# A minibinder against a resolvase/invertase-type recombinase domain

The binder covers a largely hydrophobic surface formed by two helices and the segment between them, in the C-terminal part of a resolvase/invertase-type recombinase catalytic domain-containing protein from Eubacteriales. All structures here are models, and the effects on binding are computed estimates, untested by experiment.

Target: MKNSIKQQGNRVWIYCRVDCLDDMALKFQQEQMAEYARKQGWEVIGITAEQESGLDFNRKGLKEIMEAVKAERVDIVLAKSVCRIGRDVYKTMECVEWMNRYGVKLISADNGEVDFKPANDIIGFMMTV

Starting binder: MEYINRFIRRLGPRGRRRAIVLFGTYFLYQNGISIEDYLDEIYDLFSERDADELIDAVRNGDYRRLLRAMKRIIREIANA

This is the structural model for those sequences.
């Protein structure tokens, strides 16, 4: 358990996605994420598993998670990898930023906590052009 | 994100798409996310030279090369 004195939340919503009908692949992904959450000592409060295109950001599973985030029921969204959220890089980045505004972190089992922190050199350069 | 959004607001439609994918590429680098699922987007919006440089820099974890390529491309986008 890795709780901090600063009240880091441990309520996790697991998100799983495959592009096509493959019940075994989807089940395996769910089992992997449940095991990951168990090892972290996190409380799994929801699981969304769907067979949808990673290019469709209006899919039912994402809407379900967005509703849970807005309702302040979740502290962490857990996925195997960032591409489970989507295959459009910028829309995935926007989704992460949106979750962060509600105090929700995206954690990827493959990559750890997912964040966006532009380099100061790039920020400074953009201001000159 | 505010500085990026202000930059993007100054651009026309193609410039916005290029900037969006450019900063998305940096997002992938920063988080150690494989670029392999996103190659088509990069080649669709950048010259072969620029796409190759971005992709190679990310694949090799070459921060200096990535920054140089990004600054060059940002200037091109801003001047278009």
């Amino acid at each position: 358990m890795k709780n901090s004195i600063k009240q880091q939340g441990n309520r996790v919503w697991i998100y799983c996605r495959v592009d096509c009908l493959d019940d075994m692949a989807l089940k395996f992904q769910q089992e992997q994420m449940a095991e990951y959450a168990r090892k972290q000592g996190w409380e799994v409060i929801g699981i969304t598993a769907e067979q949808e295109s990673g290019l469709d950001f209006n899919r039912k599973g994402l809407k379900e998670i967005m509703e849970a985030v807005k309702a302040e029921r979740v502290d962490i969204v857990l996925a195997k990898s960032v591409c489970r959220i989507g295959r459009d890089v910028y829309k995935t980045m926007e989704c992460v930023e949106w979750m962060n505004r509600y105090g929700v972190k995206l954690i990827s089992a493959d990559n750890g906590e997912v964040d966006f922190k532009p380099a100061n050199d790039i920020i400074g350069f953009m201001m000159t052009v | 994100m505010e500085y990026i959004n202000r930059f993007i607001r100054r651009l026309g439609p193609r410039g916005r798409r290029r900037a969006i994918v450019l900063f998305g590429t940096y997002f992938l680098y920063q988080n150690g996310i494989s670029i392999e699922d996103y190659l088509d987007e990069i080649y669709d919006l950048f010259s072969e030279r620029d796409a190759d440089e971005l992709i190679d820099a990310v694949r090799n974890g070459d921060y200096r090369r990535l920054l140089r390529a990004m600054k060059r491309i940002i200037r091109e986008i801003a001047n278009a």

The binder has 80 residues, so every residue numbered above 80 belongs to the target. Mutations are always in the binder, and each variant is compared with the parent, the best design up to that point.

## Helix 1, helix 5 and the central loop

The first variant combines Ile4Phe and Lys71Arg. Ile4 rests against target Phe116 and Met126, and Lys71 against Phe125. The calculation is essentially indifferent, and the parent stays. Phe4 touches only Met126, Arg71 keeps Phe125, and binder Tyr26 loses a hydrogen bond to the Ala119 backbone.

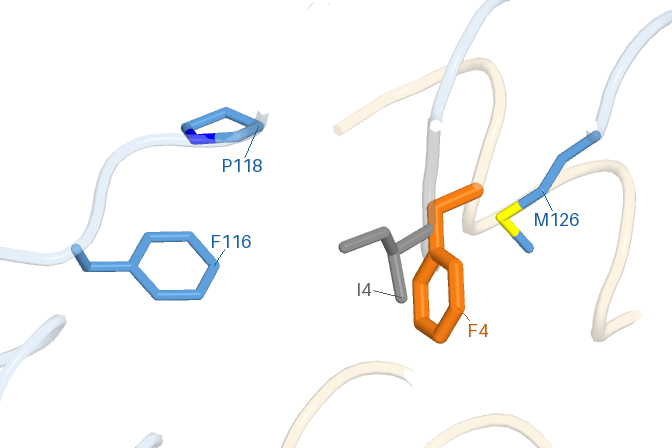
Ile4Phe near Phe116, Pro118 and Met126, with the old side chain gray, the new one orange and target residues blue. Dashes in these pictures mark polar contacts in a single prediction; the text follows the consensus of the predictions, so the two can differ.

Ile4Phe returns with Gly32Pro, Ile33Gly and Glu41Asp. The Gly32 backbone hydrogen-bonds to target Asn111, Ile33 touches Val82, and Glu41 lies near the like-charged Asp88. This set is disfavored, and the model cannot place the binder reliably. Adjacent proline and glycine substitutions may distort the loop.

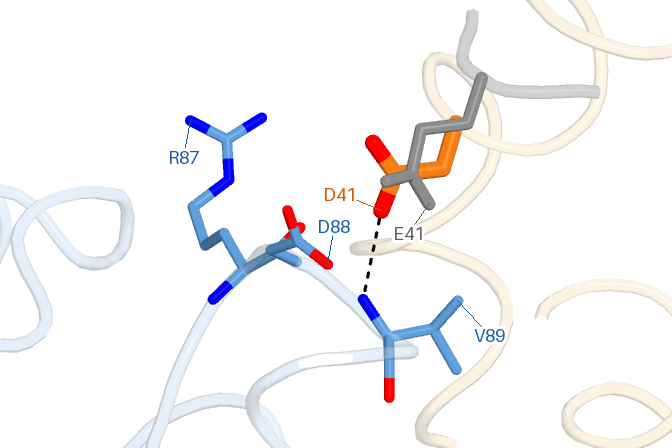
Glu41Asp beside target Arg87, Asp88 and Val89.

Next come Asn5Arg, Ser47Asp, Tyr63Lys and Leu67Phe. Asn5 grazes target Tyr90, Tyr63 grazes Ala119, Leu67 meets Ile122, and Ser47 has no stable partner. The calculation favors this variant, which becomes the parent. Arg5 forms salt bridges with Glu94 and Glu97, despite nearby Arg101, and Phe67 spans Ala119, Asp121 and Ile122. Either could contribute, while Asp47 and Lys63 make no lasting contact.

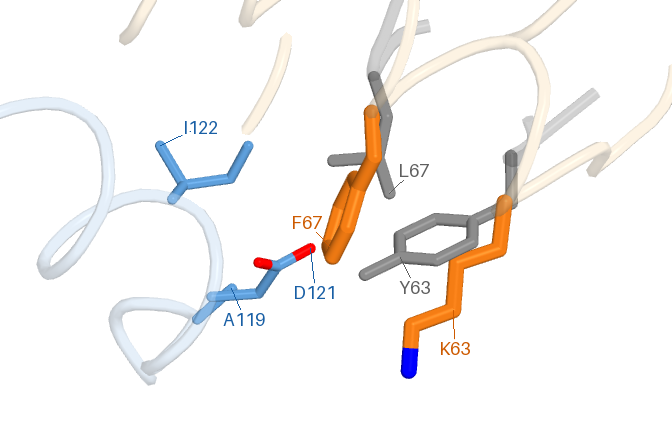
Leu67Phe and Tyr63Lys near target Ala119, Asp121 and Ile122.

Gln30Ala and Phe67Ala shorten that phenylalanine and a glutamine that touches target Phe116 and Lys117, hydrogen-bonding to the latter's backbone. The pair is strongly disfavored. Ala30 loses contact, and the binder shifts so that Ala67 meets Phe125. Removing both side chains probably leaves too little to hold its register.

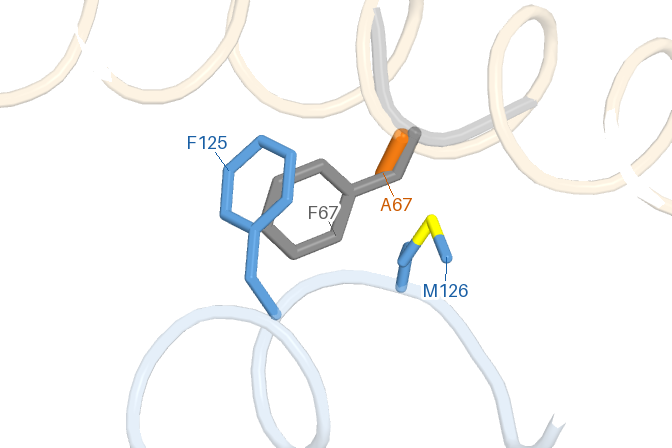
Phe67Ala near target Phe125 and Met126, with the old binder laid onto the new pose.

Ala69Val alters a residue with no steady target partner, and Lys71Arg a lysine that now pairs with Asp121 and touches Ile122 and Phe125. Together they are favored and carried forward. Arg71 retains the salt bridge and Phe125, while Val69 stays off the target, so the contacts do not explain the gain.

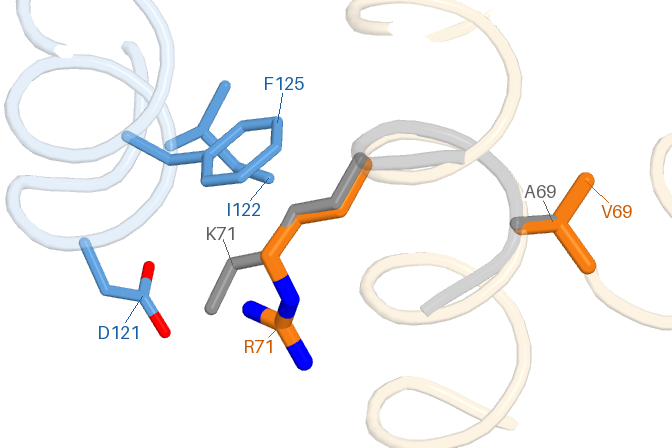
Lys71Arg and Ala69Val, shown with target Asp121, Ile122 and Phe125.

## Contacts with the two target helices

Tyr3Ala, Arg5Asn and Arg75Ile replace residues that meet, respectively, target Ile123 and Met127, the Glu94/Glu97 pair, and Phe125. The calculation weighs heavily against them. Ile75 keeps Phe125, but Ala3 only skims the target and Asn5 merely brushes Tyr90. Helix 1 thus gives up both hydrophobic contact and salt bridges, a likely cost.

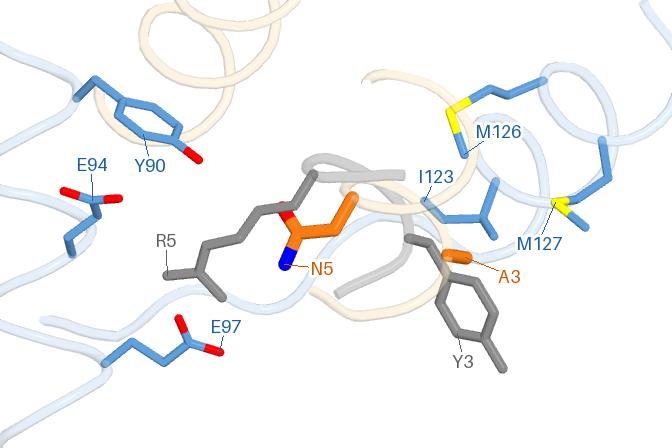
Arg5Asn and Tyr3Ala facing target Tyr90, Glu94, Glu97, Ile123, Met126 and Met127.

Another variant joins Glu2Arg, Ile4Phe and Phe67Leu. Glu2 has no regular contact, Ile4 meets Phe116 and Met126, and Phe67 covers Ala119, Asp121 and Ile122. It is strongly disfavored. The binder moves, taking Phe4 to Tyr90 and Ile123 and Leu67 to Phe125, while binder Met1 leaves Met93 and Glu97. No single mutation can be blamed.

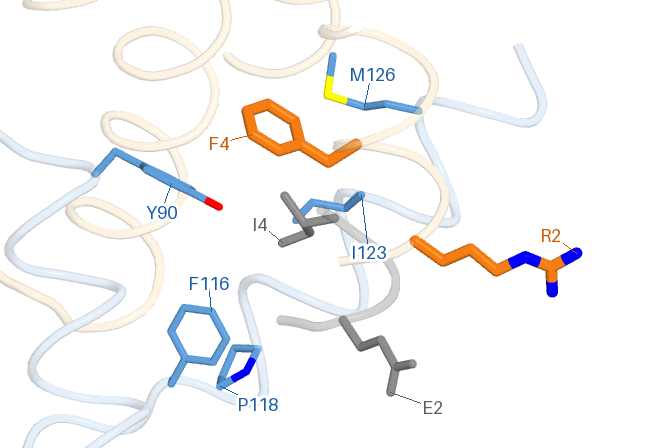
Ile4Phe and Glu2Arg, shown with target Tyr90, Phe116, Pro118, Ile123 and Met126.

Phe67Ala is then paired with Arg75Leu, changing the ring over target Ile122 and an arginine against Phe125. The calculation disfavors this by a wide margin. Leu75 loses the target, and Ala67 slides to Phe125 and Met126. Both alanine variants at 67 shift the binder, suggesting that bulk here helps locate it.

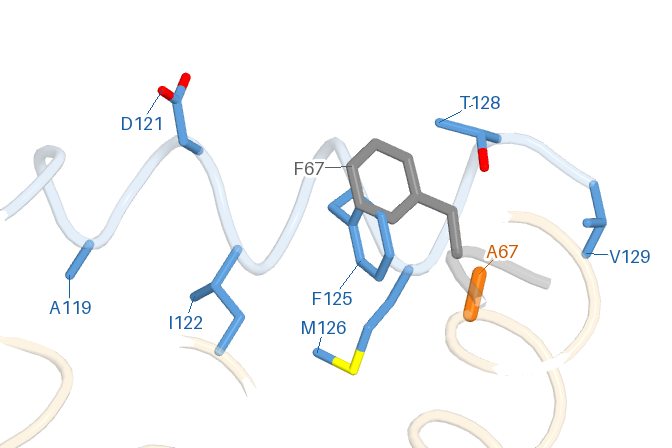
Phe67Ala near target Ala119, Asp121, Ile122, Phe125, Met126, Thr128 and Val129.

Arg5Asn, Leu45Phe, Phe67Ile and Arg71Lys change the partner of Glu94 and Glu97, a leucine without stable target contact, the ring over Ile122, and the partner of Asp121. The result is disfavored. Asn5 trades salt bridges for a hydrogen bond to Tyr90, and Ile67 touches only Ile122, both plausible costs. Lys71 preserves its salt bridge, and Phe45 stays off the target.

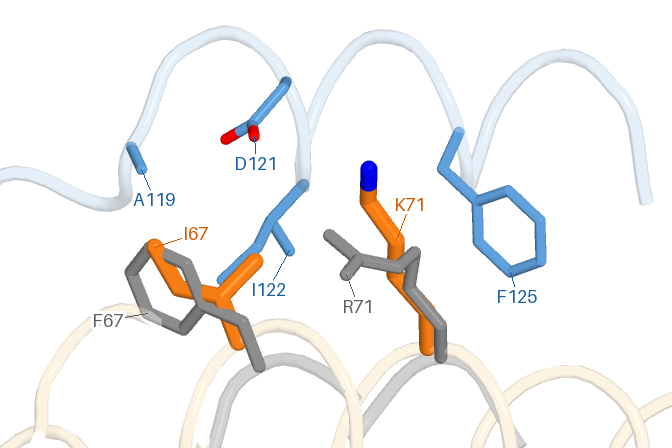
Phe67Ile and Arg71Lys beside target Ala119, Asp121, Ile122 and Phe125.

A related variant carries Arg5Asn, Phe67Leu and Arg71Lys, again replacing both salt-bridging arginines and the ring over Ile122. It is strongly disfavored. Asn5 hydrogen-bonds to Tyr90, Leu67 keeps Ala119 and Ile122 but not Asp121, and Lys71 still pairs with Asp121.

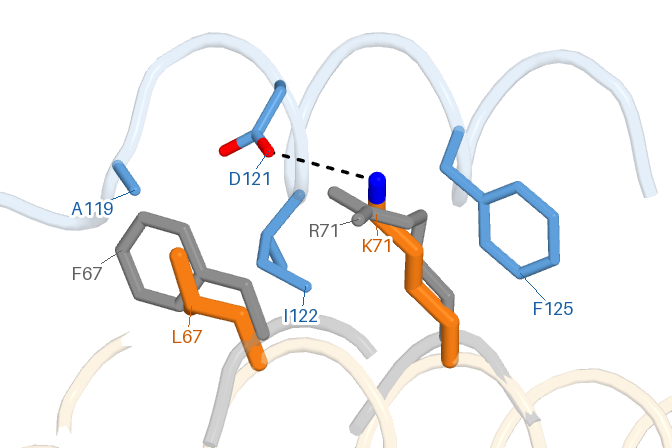
Arg71Lys and Phe67Leu near target Ala119, Asp121, Ile122 and Phe125.

Phe67Leu and Arg71Lys are also tried by themselves, at the same Asp121/Ile122 patch. The calculation disfavors them, though less severely. Their contacts resemble those in the previous variant, which differs only by Arg5Asn. That comparison supports Arg5, probably because its long, positive side chain reaches the target glutamates.

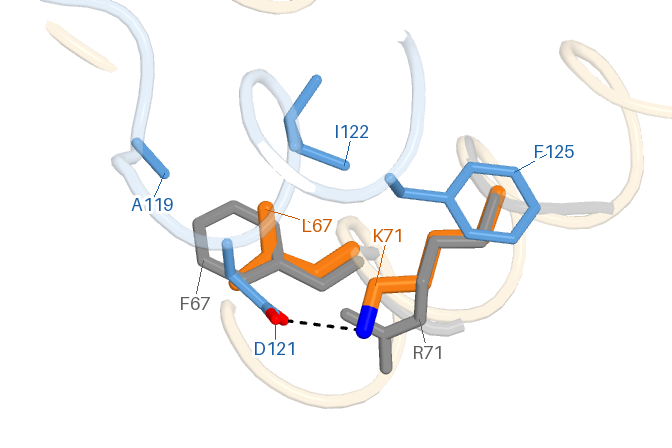
Arg71Lys and Phe67Leu with target Ala119, Asp121, Ile122 and Phe125.

## Helix 2 and its neighbors

Tyr3Trp enlarges the residue against target Ile123 and Met127, while Phe27Leu shrinks the one against Met93, Val114 and Phe116. This pair is heavily disfavored. The binder repositions, Trp3 moves to Pro118, Ile122 and Met126, and Leu27 loses Val114. Crowding at one site or underfilling at the other could be responsible.

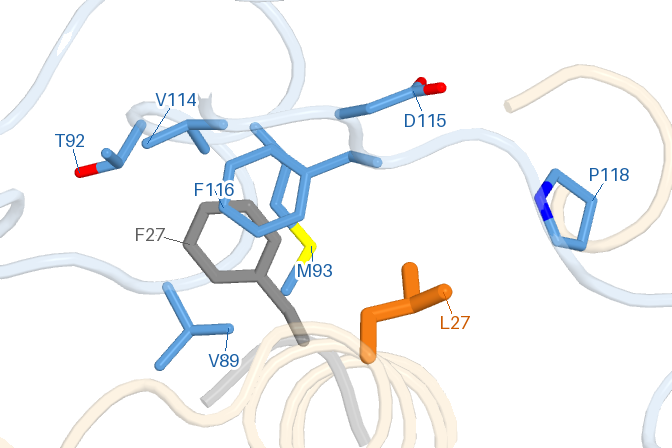
Phe27Leu among target Val89, Thr92, Met93, Val114, Asp115, Phe116 and Pro118.

Phe27Leu recurs with Arg10Gln, Tyr38His and Arg75Phe. Besides the Phe27 patch, these involve Arg10's hydrogen bond to the Val129 backbone, Tyr38's contact with Val89 and Arg75's with Phe125. The calculation strongly disfavors the combination. No dependable binding arrangement emerges, so the loss cannot be traced to particular contacts.

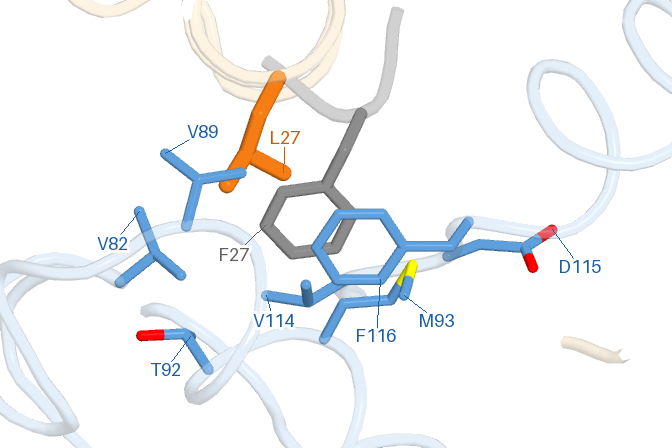
Phe27Leu with target Val82, Val89, Thr92, Met93, Val114, Asp115 and Phe116.

Leu28Ile and Met70Ile alter the residues against target Val89 and Ile122, respectively. They are strongly disfavored. Both isoleucines keep those partners, so the contacts offer little explanation. Branching close to the backbone may suit these helical positions poorly.

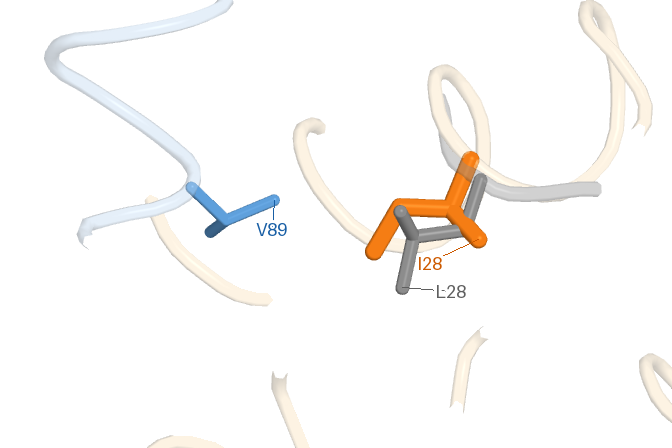
Leu28Ile beside target Val89.

Phe27Tyr adds a hydroxyl to the ring against Met93, Val114 and Phe116, and Ile33Val trims the residue touching Val82. Here the calculation is sharply unfavorable. The binder shifts, Tyr27 loses Met93, and Val33 only grazes Val82 and Asn111. A hydroxyl may be hard to accommodate in this nonpolar patch, although the shorter valine could also matter.

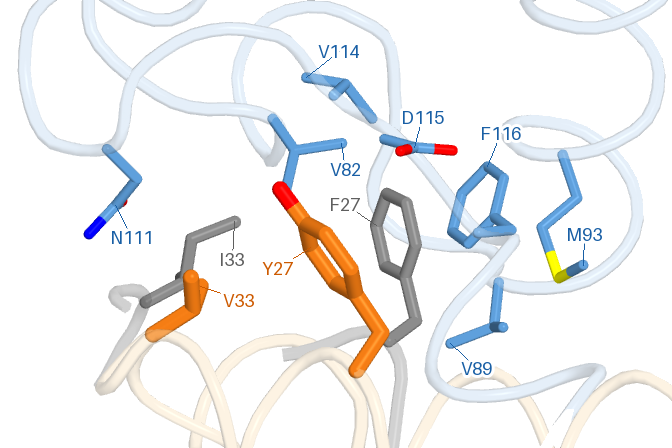
Phe27Tyr and Ile33Val near target Val82, Val89, Met93, Asn111, Val114, Asp115 and Phe116.

## The outer edges of the interface

Arg71Phe replaces the arginine that pairs with Asp121 and touches Phe125, and Ala78Phe enlarges the residue against Val129. The variant is strongly disfavored. The rings keep Phe125 and Val129, but the Asp121 salt bridge disappears, as does Arg5's with Glu94. Added hydrophobic bulk apparently fails to compensate.

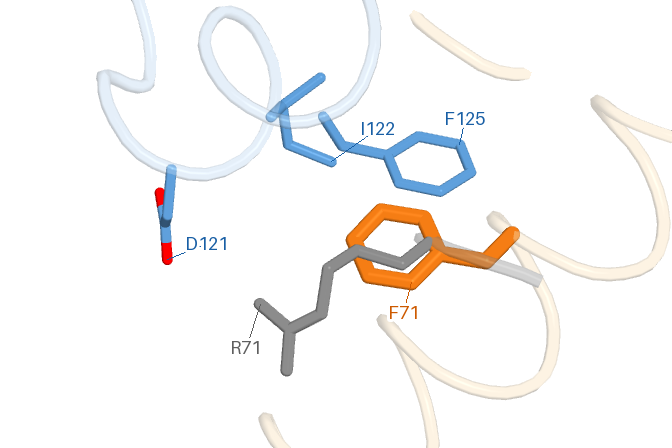
Arg71Phe near target Asp121, Ile122 and Phe125.

Tyr3Leu and Ile20Glu change the residue against Ile123 and Met127 and the one against Tyr90. The calculation strongly favors this pair, giving a new parent. Leu3 retains Ile123, Glu20 retains Tyr90, and binder Arg17 gains a salt bridge with Asp88. Leucine may fit the nonpolar surface well, and Glu20 might help orient Arg17, but their effects are not separated.

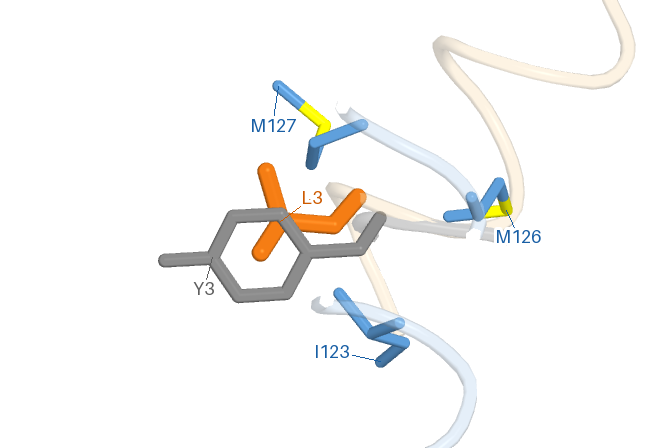
Tyr3Leu facing target Ile123, Met126 and Met127.

Ile4Phe, Ile8Ala and Phe67Leu follow. In this parent, Ile4 touches Ile123, Ile8 touches Tyr90, and Phe67 touches Asp121. The set is favored and kept. Phe4 spans Tyr90, Ile123 and Met126, Ala8 withdraws from the target, and Leu67 meets Asp121 and Ile122. Shrinking residue 8, a helical turn away, may make room for Phe4. Both Phe4 and Leu67 appeared in disfavored variants, so their value seems to depend on context.

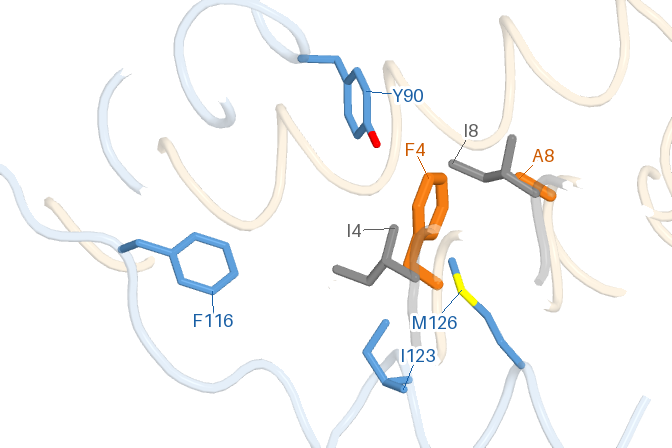
Ile4Phe and Ile8Ala near target Tyr90, Phe116, Ile123 and Met126.

Met1Phe, Leu3Phe, Phe7Trp and Glu20Asn come together. Met1 contacts Tyr90, Met93, Glu97 and Phe116; Leu3 contacts Ile123 and Met127; Phe7 contacts Met126 and Met127; and Glu20 contacts Tyr90. The calculation disfavors the variant. Most partners persist, but Trp7 loses Met127, Phe4 loses Ile123, and the Arg10 hydrogen bond and Arg17 salt bridge vanish. Crowding along helix 1 or removal of the Glu20 charge could account for this.

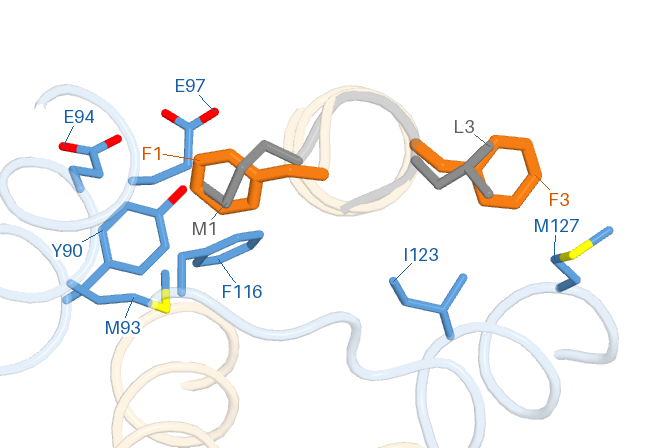
Met1Phe and Leu3Phe facing target Tyr90, Met93, Glu94, Glu97, Phe116, Ile123 and Met127.

## What the target surface asks of a binder

The best design is the parent produced by Ile4Phe, Ile8Ala and Phe67Leu. The calculation strongly favors it over the start and models its interface with confidence.

Final binder: MELFRRFARRLGPRGRRRAEVLFGTYFLYQNGISIEDYLDEIYDLFDERDADELIDAVRNGDKRRLLRVMRRIIREIANA

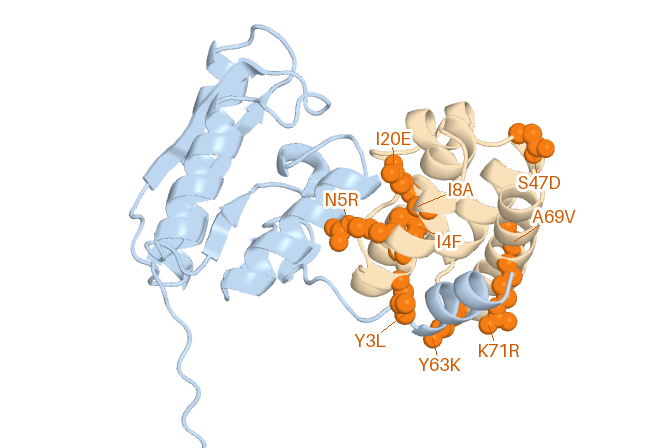
The final complex, with the target pale blue, the binder pale orange and side chains that differ from the start as orange spheres.

The predictions favor a closely fitted hydrophobic center. Binder Leu3, Phe4 and Phe7, with small Ala8 alongside, cover target Tyr90, Ile123, Met126 and Met127. Phe23 and Phe27 meet Met93 and its neighbors, Leu28 meets Val89, and Leu67 and Met70 meet Ile122. Position 67 appears to need a substantial nonpolar side chain, leucine or phenylalanine depending on context.

Around this center, the models favor positive side chains facing target acids: Arg5 with Glu94, Arg17 with Asp88, and Lys63 with Asp121. Arg71 ends up against Phe125 and Glu20 against Tyr90, while Arg10, Gln30 and Asn31 hydrogen-bond to the target backbone.

The calculations argue against removing the charge at 5 or 71, truncating 3, 30 or 67 to alanine, replacing Phe27 with leucine or tyrosine, putting isoleucine at 28 and 70, and piling larger rings onto helix 1. Most of these were tried only in combination, so they are predicted preferences for a neighborhood more than rules for single residues.